# Shaping an antibody interface against ribosomal protein bS6

The target is small ribosomal subunit protein bS6 from Candidatus Gottesmanbacteria: MRTYELMVVAKPDFPVDDEARRKSLVQDLVGEGVSVDTISVVGKKRLAYEIKKQTEGVYLLATLTGQSIKNAEIQKRANVNASVLRFLLIIKH

The starting binder is an antibody Fv: VH: EVKLVESGGGLVKLGGSLKLSCAASGFTFSKYVMSWVRQTPEKRLELVAAINPDGSSTYYPDTVKGLFTISRDNAKNTLYLQMSRLKSEDTALYYCTRYEVLGGFLITIYYWGQGTSVTVSS VL: DIVLTQSTSSLSASLGDRVTITCRASQDIYNFLSWYQQRPDGTVKLLIYYSDLLLSGVPSRFSGSGSGTDYSLTITNLEQEDIATYFCQQSVDNDGFTFGGGTKLEIK

Backbone model:
Amino acid sequence: MRTYELMVVAKPDFPVDDEARRKSLVQDLVGEGVSVDTISVVGKKRLAYEIKKQTEGVYLLATLTGQSIKNAEIQKRANVNASVLRFLLIIKH
Amino acid sequence: EVKLVESGGGLVKLGGSLKLSCAASGFTFSKYVMSWVRQTPEKRLELVAAINPDGSSTYYPDTVKGLFTISRDNAKNTLYLQMSRLKSEDTALYYCTRYEVLGGFLITIYYWGQGTSVTVSS
Amino acid sequence: DIVLTQSTSSLSASLGDRVTITCRASQDIYNFLSWYQQRPDGTVKLLIYYSDLLLSGVPSRFSGSGSGTDYSLTITNLEQEDIATYFCQQSVDNDGFTFGGGTKLEIK
């Protein structure tokens, strides 16, 4: 088991105050075999340039535990999720 | 190679005005967020202005809002800072800087010029 | 505004030493922290972004760590070229990032 950080940038209209919606967004990206340990709302930030016609995004920082979380698997799921603008996966341990 | 060259600094009287320029080369200027960062005589660094790629959006801290104006000429690859009603606390070394997107969306200052010195005297 | 405090303004060490420079934020900055090196000639260079991601071309003796409000820069095997002032900078909000007060490193 390894620990990871996942930064997710969601569309500015994402209902970030809804804990269940935050958790389902992250869980959908990382898949069923990954424990989503914490999710912090960083906040809404103005983007330096448009992403999917958005000039702002809502930043979420998640901590994860899993066996082998692959960047390519998250990218596939992000590509089909209209609420997700960007993500960054970092291996912690 | 990315190059940022500031000019237009000098000695200016209290309440005066000065326009700084930054000549940019080695990259597609119109694609990047540009900014001005100053360093005071006490060596403190402070962001004083930023401007998005097409010039349609700007940022200023409260300390200079209404007094400084950042602008850009994308045809000339030049960034400007118009400073007005200068105060002694505006004495600083002024750096032209370029933001970079790292890791796909992490925005920070990456390239710094050599700076141009502004001294405000009574 | 998010205030960054570098509690040590000046630090003296010997060649080959290991030093740690700290930066504390007034609120959580979610790893949105960068470290800059300013050499005596005024040249400023980015070393580390996102708390611990080392820029390409920066010597591996530089490393970053931390999370939340507490961050640090560690330099091992100090060399003469490491004489500089080191600044932390937060980028939580693109509209108002701020810098720490700097830590001047001198080699004895």

Numbering runs sequentially along each chain, and residues without a heavy-chain or light-chain label belong to the target. All structures and binding changes here are computational predictions, not observations.

The site lies mainly on target strands, where hydrophobic Met7, Val9, Val42, Tyr59, Leu61, Phe87, Leu88 and Ile90 mix with charged Glu5, Lys45, Arg46, Arg86 and Lys92. A loop adds Ala48 and Tyr49. At the start, heavy-chain Phe105 and light-chain Tyr30, Phe32 and Tyr50 lay their rings against the strands. Each step mutates the current lead, the best design so far.

## CDR-L3, CDR-H3 and CDR-L2 around the site

Step 1 makes the mutation light-chain Asp93→Asn, and predicted binding improves over the starting design. Both side chains only graze Lys45 from CDR-L3, so the local contact does not explain the gain. Elsewhere, heavy-chain Val101 now meets Ala48 and light-chain Leu53 meets Ile90, which may reflect a small resettling of the interface. This variant becomes the current lead.

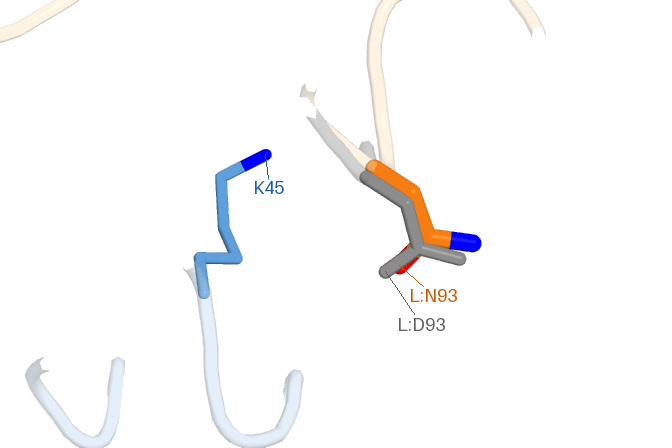
Light-chain Asp93→Asn beside Lys45, with the old side chain gray, the new one orange and the target blue. Dashes in these pictures mark polar contacts in a single prediction; the text goes by what most predictions agree on, which may be fewer bonds.

When heavy-chain Leu106→Ile is modeled in step 2, the complex is destabilized. Either isomer makes only marginal contact with Leu88, but light-chain Leu53 loses Ile90. Isoleucine branches closer to the backbone and may suit the shape of CDR-H3 less well. The leucine stays.

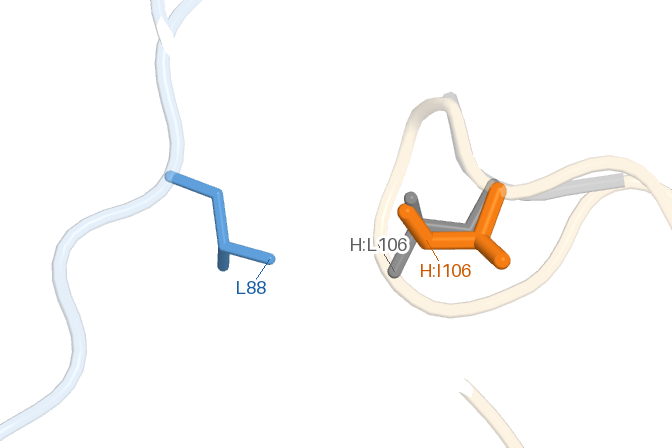
Heavy-chain Leu106→Ile beside Leu88.

Under light-chain Asp52→Tyr in step 3, predicted affinity goes down. The CDR-L2 aspartate forms a salt bridge with Lys92, whereas tyrosine lies against Ile90 and Lys92 and hydrogen-bonds to Glu5. Meanwhile, heavy-chain Val101 loses Ala48, heavy-chain Phe105 loses Val9, and light-chain Phe32 loses Lys45. Fitting the ring seems to cost packing elsewhere, and it is not kept.

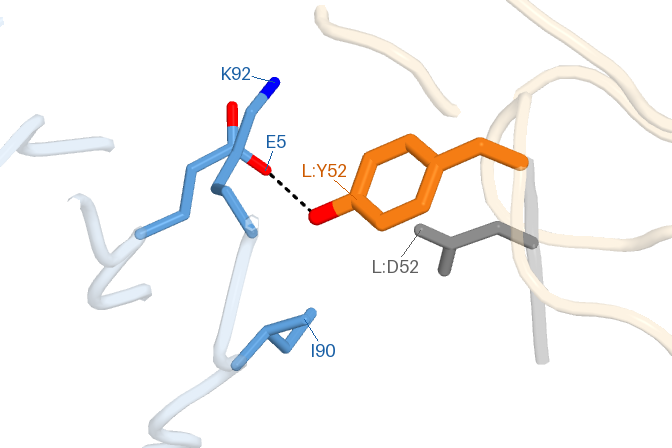
Light-chain Asp52→Tyr with Glu5, Ile90 and Lys92.

In step 4, the predicted effect of heavy-chain Leu106→Thr is a large reduction in binding. The variant cannot be placed reliably on the target and is discarded. Since the leucine hardly reaches Leu88, its role may be to support CDR-H3. Threonine shares isoleucine's early branching and also gives up hydrophobic bulk, which could account for its larger penalty.

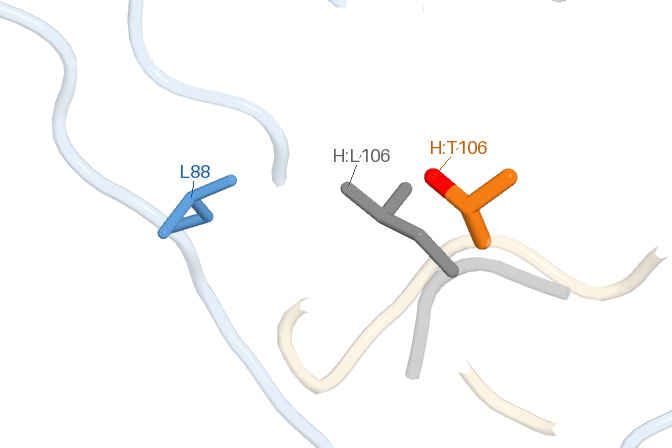
Heavy-chain Leu106→Thr beside Leu88.

One would expect the step 5 variant, light-chain Ser91→Phe, to bind more weakly than the current lead. This CDR-L3 position hydrogen-bonds to Lys45 through its backbone in both versions, and the ring finds no target contact of its own. Light-chain Asp95 gains a salt bridge with Arg46, while light-chain Leu53 loses Ile90. The added bulk appears to offer little, and serine remains.

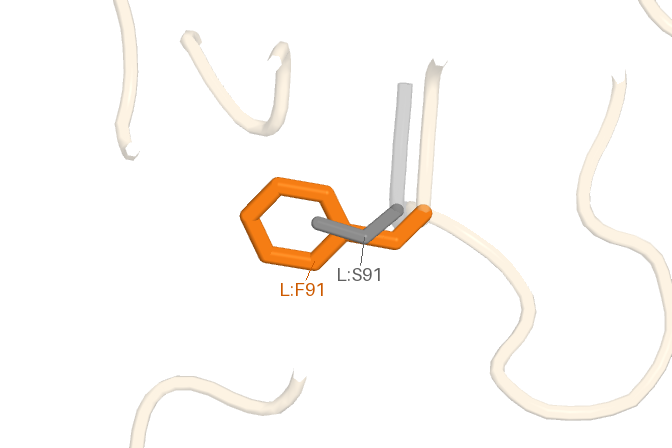
Light-chain Ser91→Phe, with no target residue near enough to be drawn.

## The aromatic contacts and their neighbors

With light-chain Tyr50→Lys in step 6, computed binding comes out far weaker than for the current lead. The CDR-L2 tyrosine rests on Met7 and Ile90, while the lysine variant yields no dependable structure of the complex. A flexible, charged side chain is probably a poor substitute for a ring on this hydrophobic surface. The mutation is dropped.

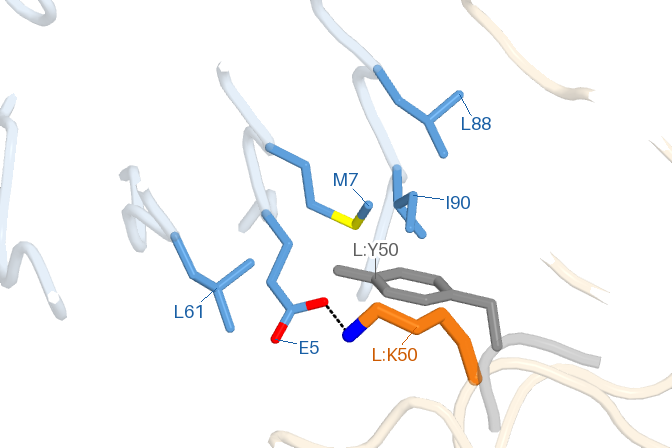
Light-chain Tyr50→Lys among Glu5, Met7, Leu61, Leu88 and Ile90.

Step 7 combines heavy-chain Val101→Leu and Phe105→Trp with light-chain Tyr50→Trp and Ser91→Arg, and predicted binding is greatly weakened. In the lead, heavy-chain Val101 contacts Ala48 and Tyr49, and heavy-chain Phe105 spans Met7, Val9, Tyr59, Phe87 and Leu88. The light-chain pair meets Met7, Ile90 and Lys45. Every replacement is larger, so crowding is plausible, but no trustworthy binding geometry emerges and no single mutation can be blamed. The lead stands.

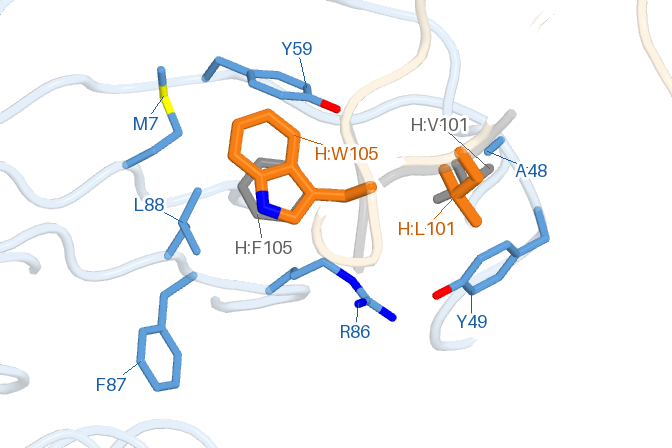
Heavy-chain Phe105→Trp and Val101→Leu with Met7, Ala48, Tyr49, Tyr59, Arg86, Phe87 and Leu88.

When heavy-chain Ser57→Thr, Gly104→Asp and Phe105→Leu are modeled with light-chain Val92→Ala in step 8, the stability of the complex is essentially unaffected. Heavy-chain Leu105 keeps Met7, Phe87 and Leu88, exchanging Val9 and Tyr59 for Arg86. Heavy-chain Asp104 gives up the glycine's backbone hydrogen bond to Tyr49 and only brushes Tyr49 and Arg86. Heavy-chain Thr57 in CDR-H2 newly reaches Arg46, light-chain Tyr50 gains a hydrogen bond to Glu5, and light-chain Ala92 preserves the backbone bond to Lys45. Gains and losses seem to balance, and the lead is retained.

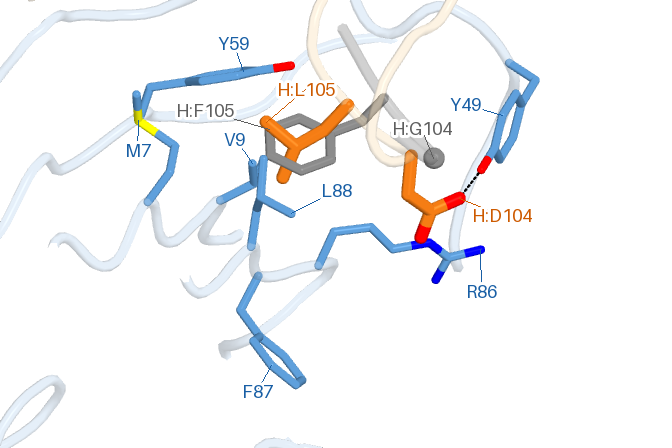
Heavy-chain Phe105→Leu and Gly104→Asp with Met7, Val9, Tyr49, Tyr59, Arg86, Phe87 and Leu88.

Under step 9's heavy-chain Ile107→Met and light-chain Tyr30→Leu, Phe32→Met and Asn94→Ala, predicted affinity falls steeply. The lead's CDR-L1 rings cover Met7, Ser40, Val42, Lys45, Tyr59 and Leu61. Light-chain Asn94 hydrogen-bonds to Lys45 and the Arg46 backbone, and heavy-chain Ile107 touches Ala48. The variant's contacts are too uncertain to read, but removing the rings and the amide together may strip away too much. None of these mutations is kept.

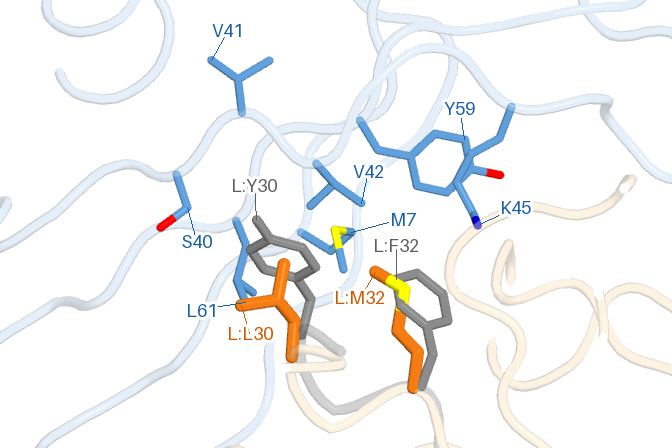
Light-chain Phe32→Met and Tyr30→Leu with Met7, Ser40, Val42, Lys45, Tyr59 and Leu61.

In step 10, the predicted effect of heavy-chain Gly103→Ser and Phe105→Tyr with light-chain Tyr30→Phe and Asp52→Asn is about neutral. Heavy-chain Tyr105 leaves Met7, Val9 and Tyr59, lying along Arg86, Phe87 and Leu88 and hydrogen-bonding to the Leu88 backbone. Heavy-chain Ser103 loses the glycine's faint contact with Leu88. Light-chain Phe30 retains Ser40, Val42 and Leu61, suggesting that this packing needs no hydroxyl. The Lys92 salt bridge and the light-chain Leu53 contact with Ile90 disappear, perhaps offset by light-chain Tyr50 touching and hydrogen-bonding to Glu5. The lead does not change.

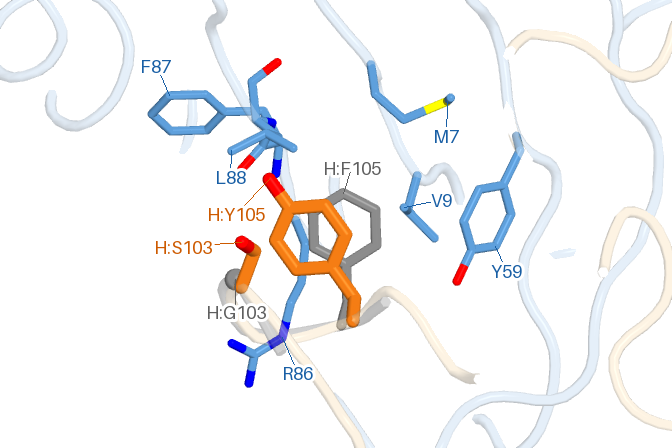
Heavy-chain Phe105→Tyr and Gly103→Ser with Met7, Val9, Tyr59, Arg86, Phe87 and Leu88.

One would expect step 11, with heavy-chain Ser57→Asn, Gly103→Val, Gly104→Tyr and Leu106→Tyr, to give weaker binding. Heavy-chain Val103 settles against Leu88, and heavy-chain Tyr104 trades the Tyr49 hydrogen bond for contact with Arg86. Heavy-chain Asn57 only skims Arg46, and heavy-chain Tyr106 finds no lasting partner. Heavy-chain Phe105 loses Val9 and Phe87, and light-chain Leu53 loses Ile90. Bulkier neighbors may be unseating the CDR-H3 phenylalanine, and the set is rejected.

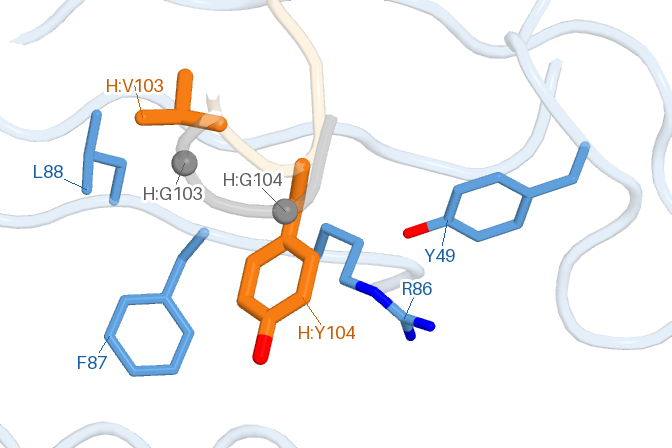
Heavy-chain Gly104→Tyr and Gly103→Val with Tyr49, Arg86, Phe87 and Leu88.

With heavy-chain Gly104→Asp and light-chain Tyr30→Ile, Phe32→Trp and Asn93→Glu in step 12, computed binding comes out much weaker. The mutations affect the glycine bonded to Tyr49, both CDR-L1 rings around Val42, and a glancing contact with Lys45. No reliable complex shows what replaces these interactions. As in step 9, altering both rings accompanies a large loss, though neither step isolates them. The lead stays.

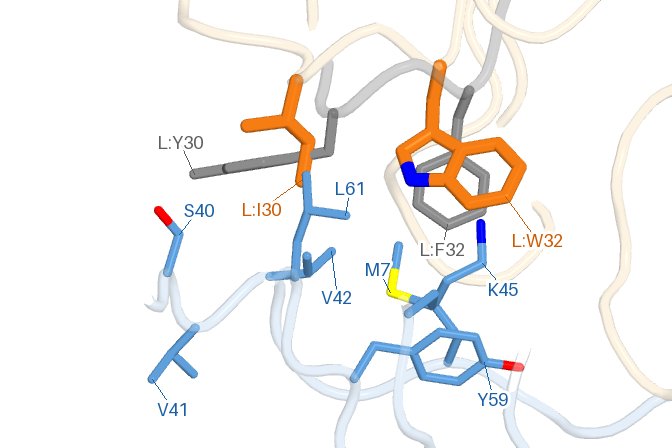
Light-chain Tyr30→Ile and Phe32→Trp with Met7, Ser40, Val42, Lys45, Tyr59 and Leu61.

## The CDR-H3 glycines

Step 13 introduces heavy-chain Gly103→Asn, and predicted binding is greatly improved. Like the glycine, the asparagine scarcely reaches Leu88. Light-chain Asp95 gains a salt bridge with Arg46, but that also appears in the unfavorable step 5, so the contacts do not explain so large a gain. Asparagine may steady the loop by restricting its backbone. This variant becomes the current lead.

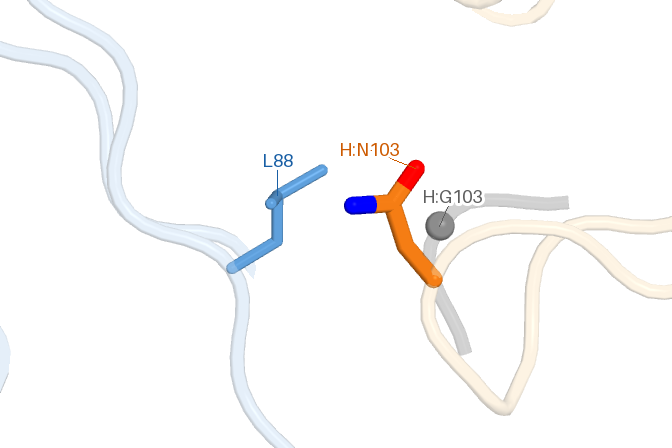
Heavy-chain Gly103→Asn beside Leu88.

When heavy-chain Gly104→Ile is modeled in step 14, the complex is destabilized. The backbone hydrogen bond to Tyr49 survives and the new side chain meets Arg86, but light-chain Tyr50 loses its contact with Leu88. The loop may benefit from glycine's flexibility or small size here more than from extra packing. The glycine is retained.

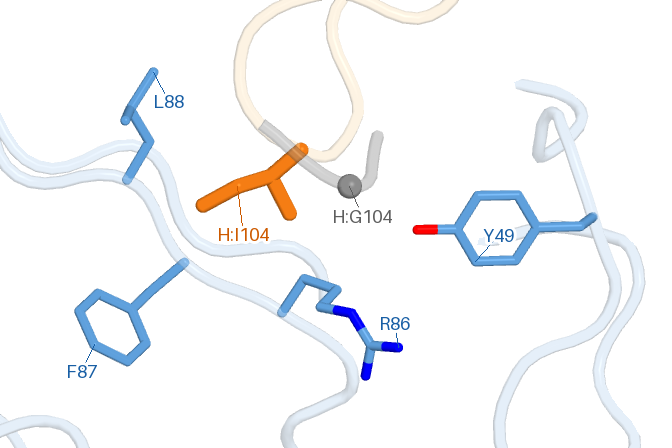
Heavy-chain Gly104→Ile with Tyr49, Arg86, Phe87 and Leu88.

## The light chain across the strands

Under light-chain Tyr30→Trp in step 15, predicted affinity holds about steady. Tryptophan keeps Val42 and Leu61 but loses Ser40, while the backbone of light-chain Gly66 gains a hydrogen bond to Lys92. The larger ring apparently does much the same job, and the lead is unchanged.

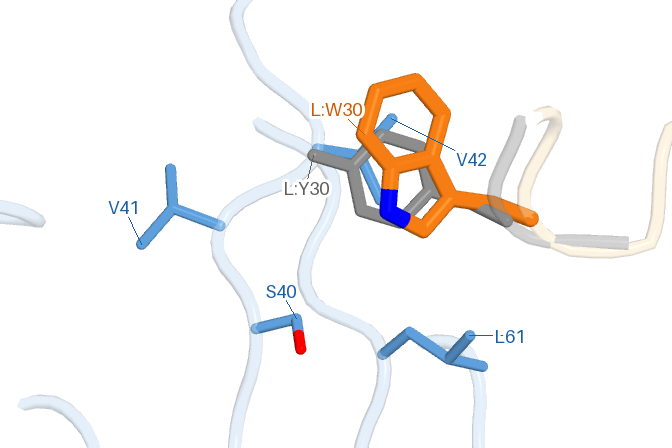
Light-chain Tyr30→Trp with Ser40, Val41, Val42 and Leu61.

In step 16, the predicted effect of heavy-chain Ser57→Thr with light-chain Tyr30→Trp, Tyr50→Trp and Val92→Trp is an improvement. Light-chain Trp92 keeps the valine's backbone bond to Lys45 and spreads its broad ring over Met7, Val42, Lys45 and Tyr59. Light-chain Trp50 leaves Met7, retains Leu88 and Ile90, reaches Lys92 and hydrogen-bonds to Glu5. Light-chain Trp30 covers the same residues as the tyrosine, and heavy-chain Thr57 loses a slight contact with Arg46.

The binder also shifts on the target. Heavy-chain Leu102 now meets Leu88, heavy-chain Asn103 hydrogen-bonds to the Phe87 backbone, and the heavy-chain Gly104 backbone switches from Tyr49 to Arg86. Heavy-chain Val101 releases Ala48, and heavy-chain Phe105 releases Tyr59. Wider aromatic coverage and a reseated CDR-H3 plausibly contribute, but no mutation can be credited alone. All four pass into the new lead.

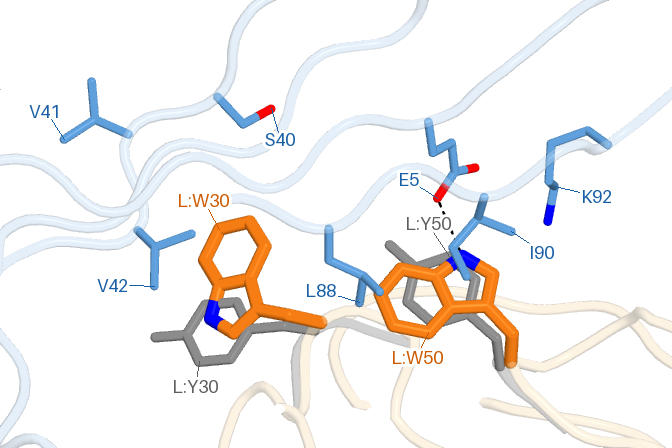
Light-chain Tyr50→Trp and Tyr30→Trp with Glu5, Ser40, Val42, Leu88, Ile90 and Lys92, the old binder superimposed on the new pose.

## CDR-H3 along Arg86 to Leu88, and the light-chain polar contacts

One would expect the step 17 variant, heavy-chain Leu102→Tyr, Asn103→Met and Phe105→Ile with light-chain Asp52→Ser, to bind far more weakly. Heavy-chain Tyr102 loses Leu88, and heavy-chain Met103 touches Phe87 and Leu88 without the asparagine's hydrogen bond. Heavy-chain Ile105 keeps the phenylalanine's partners, but heavy-chain Gly104 loses its bond to Arg86. Light-chain Ser52 cannot form the Lys92 salt bridge, and light-chain Trp50 exchanges Leu88 and Lys92 for Met7. New heavy-chain packing against Ala48 and Tyr49 apparently fails to repay the lost polar interactions. The lead stands.

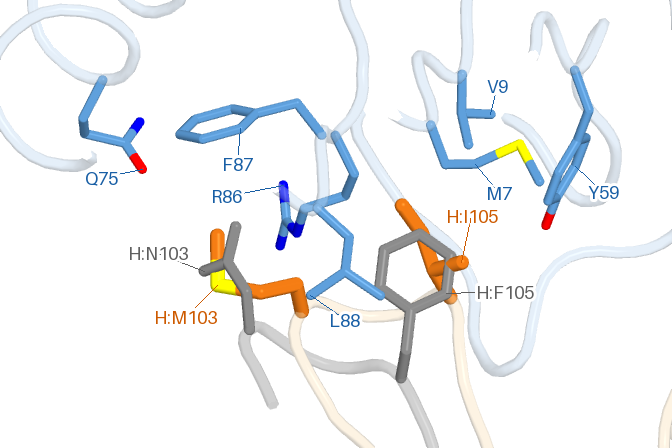
Heavy-chain Phe105→Ile and Asn103→Met with Met7, Val9, Tyr59, Gln75, Arg86, Phe87 and Leu88.

With heavy-chain Leu102→Gln, Asn103→Leu and Gly104→Asp plus light-chain Asn94→Ser in step 18, computed binding comes out far weaker. Heavy-chain Gln102 leaves Leu88, heavy-chain Leu103 trades the Phe87 hydrogen bond for contact with Leu88, and heavy-chain Asp104 leans on Arg86 while its backbone bond moves to Tyr49. The shorter light-chain Ser94 loses Ala48 and the hydrogen bonds to Lys45 and Arg46. As the binder shifts, heavy-chain Phe105 exchanges Arg86 and Phe87 for Tyr59, and light-chain Trp50 loses its Glu5 bond. Lost hydrogen bonds probably outweigh new packing at Ala48 and Lys45, and the variant is discarded.

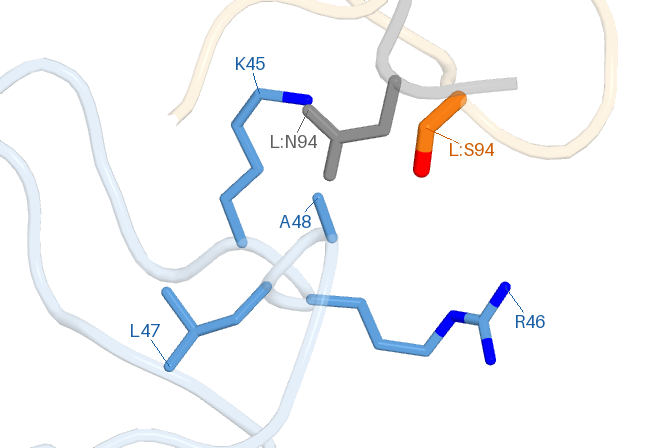
Light-chain Asn94→Ser with Lys45, Arg46, Leu47 and Ala48.

## The interface as a whole

The best design overall is the lead from step 16: VH: EVKLVESGGGLVKLGGSLKLSCAASGFTFSKYVMSWVRQTPEKRLELVAAINPDGSTTYYPDTVKGLFTISRDNAKNTLYLQMSRLKSEDTALYYCTRYEVLNGFLITIYYWGQGTSVTVSS VL: DIVLTQSTSSLSASLGDRVTITCRASQDIWNFLSWYQQRPDGTVKLLIYWSDLLLSGVPSRFSGSGSGTDYSLTITNLEQEDIATYFCQQSWNNDGFTFGGGTKLEIK

It carries heavy-chain Ser57→Thr and Gly103→Asn and light-chain Tyr30→Trp, Tyr50→Trp, Val92→Trp and Asp93→Asn. Its interface is modeled with confidence, and its predicted binding is far better than that of the starting design.

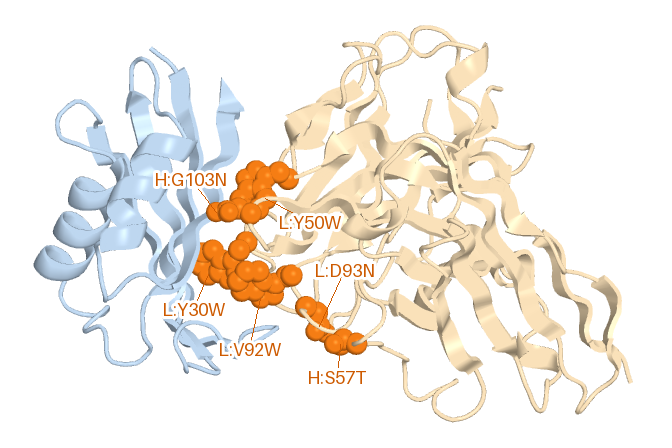
The whole final complex, with the target pale blue, the binder pale orange and side chains that differ from the start as orange spheres.

The predictions favor broad hydrophobic side chains across the target's strands. Light-chain position 30 suits an aromatic ring over Val42 and Leu61, light-chain 50 one over Leu88 and Ile90, and light-chain Phe32 and Trp92 cover Met7. Heavy-chain Phe105 bridges Met7 and Val9 to the Arg86–Leu88 stretch, though leucine and tyrosine are tolerated there in combination with other mutations. Heavy-chain Leu102 adds cover on Leu88.

Around this packing, the favored design places polar partners: heavy-chain Asn103 at the Phe87 backbone, the heavy-chain Gly104 backbone at Arg86, light-chain Asn31 and Trp50 at Glu5, and light-chain Asn94 at Lys45 and Arg46. Light-chain Asp52 pairs with Lys92, although one combination loses that bridge without a net penalty. Asparagine is preferred to aspartate at light-chain 93.

The predictions disfavor lysine at light-chain 50, bulky rings at light-chain 52 and 91, isoleucine at heavy-chain 104, and replacement of heavy-chain Leu106. Combinations that alter both CDR-L1 rings or remove several polar contacts also fare poorly. Residues with little direct target contact deserve care too, since single mutations at heavy-chain 103 and 106 produce large changes in predicted binding.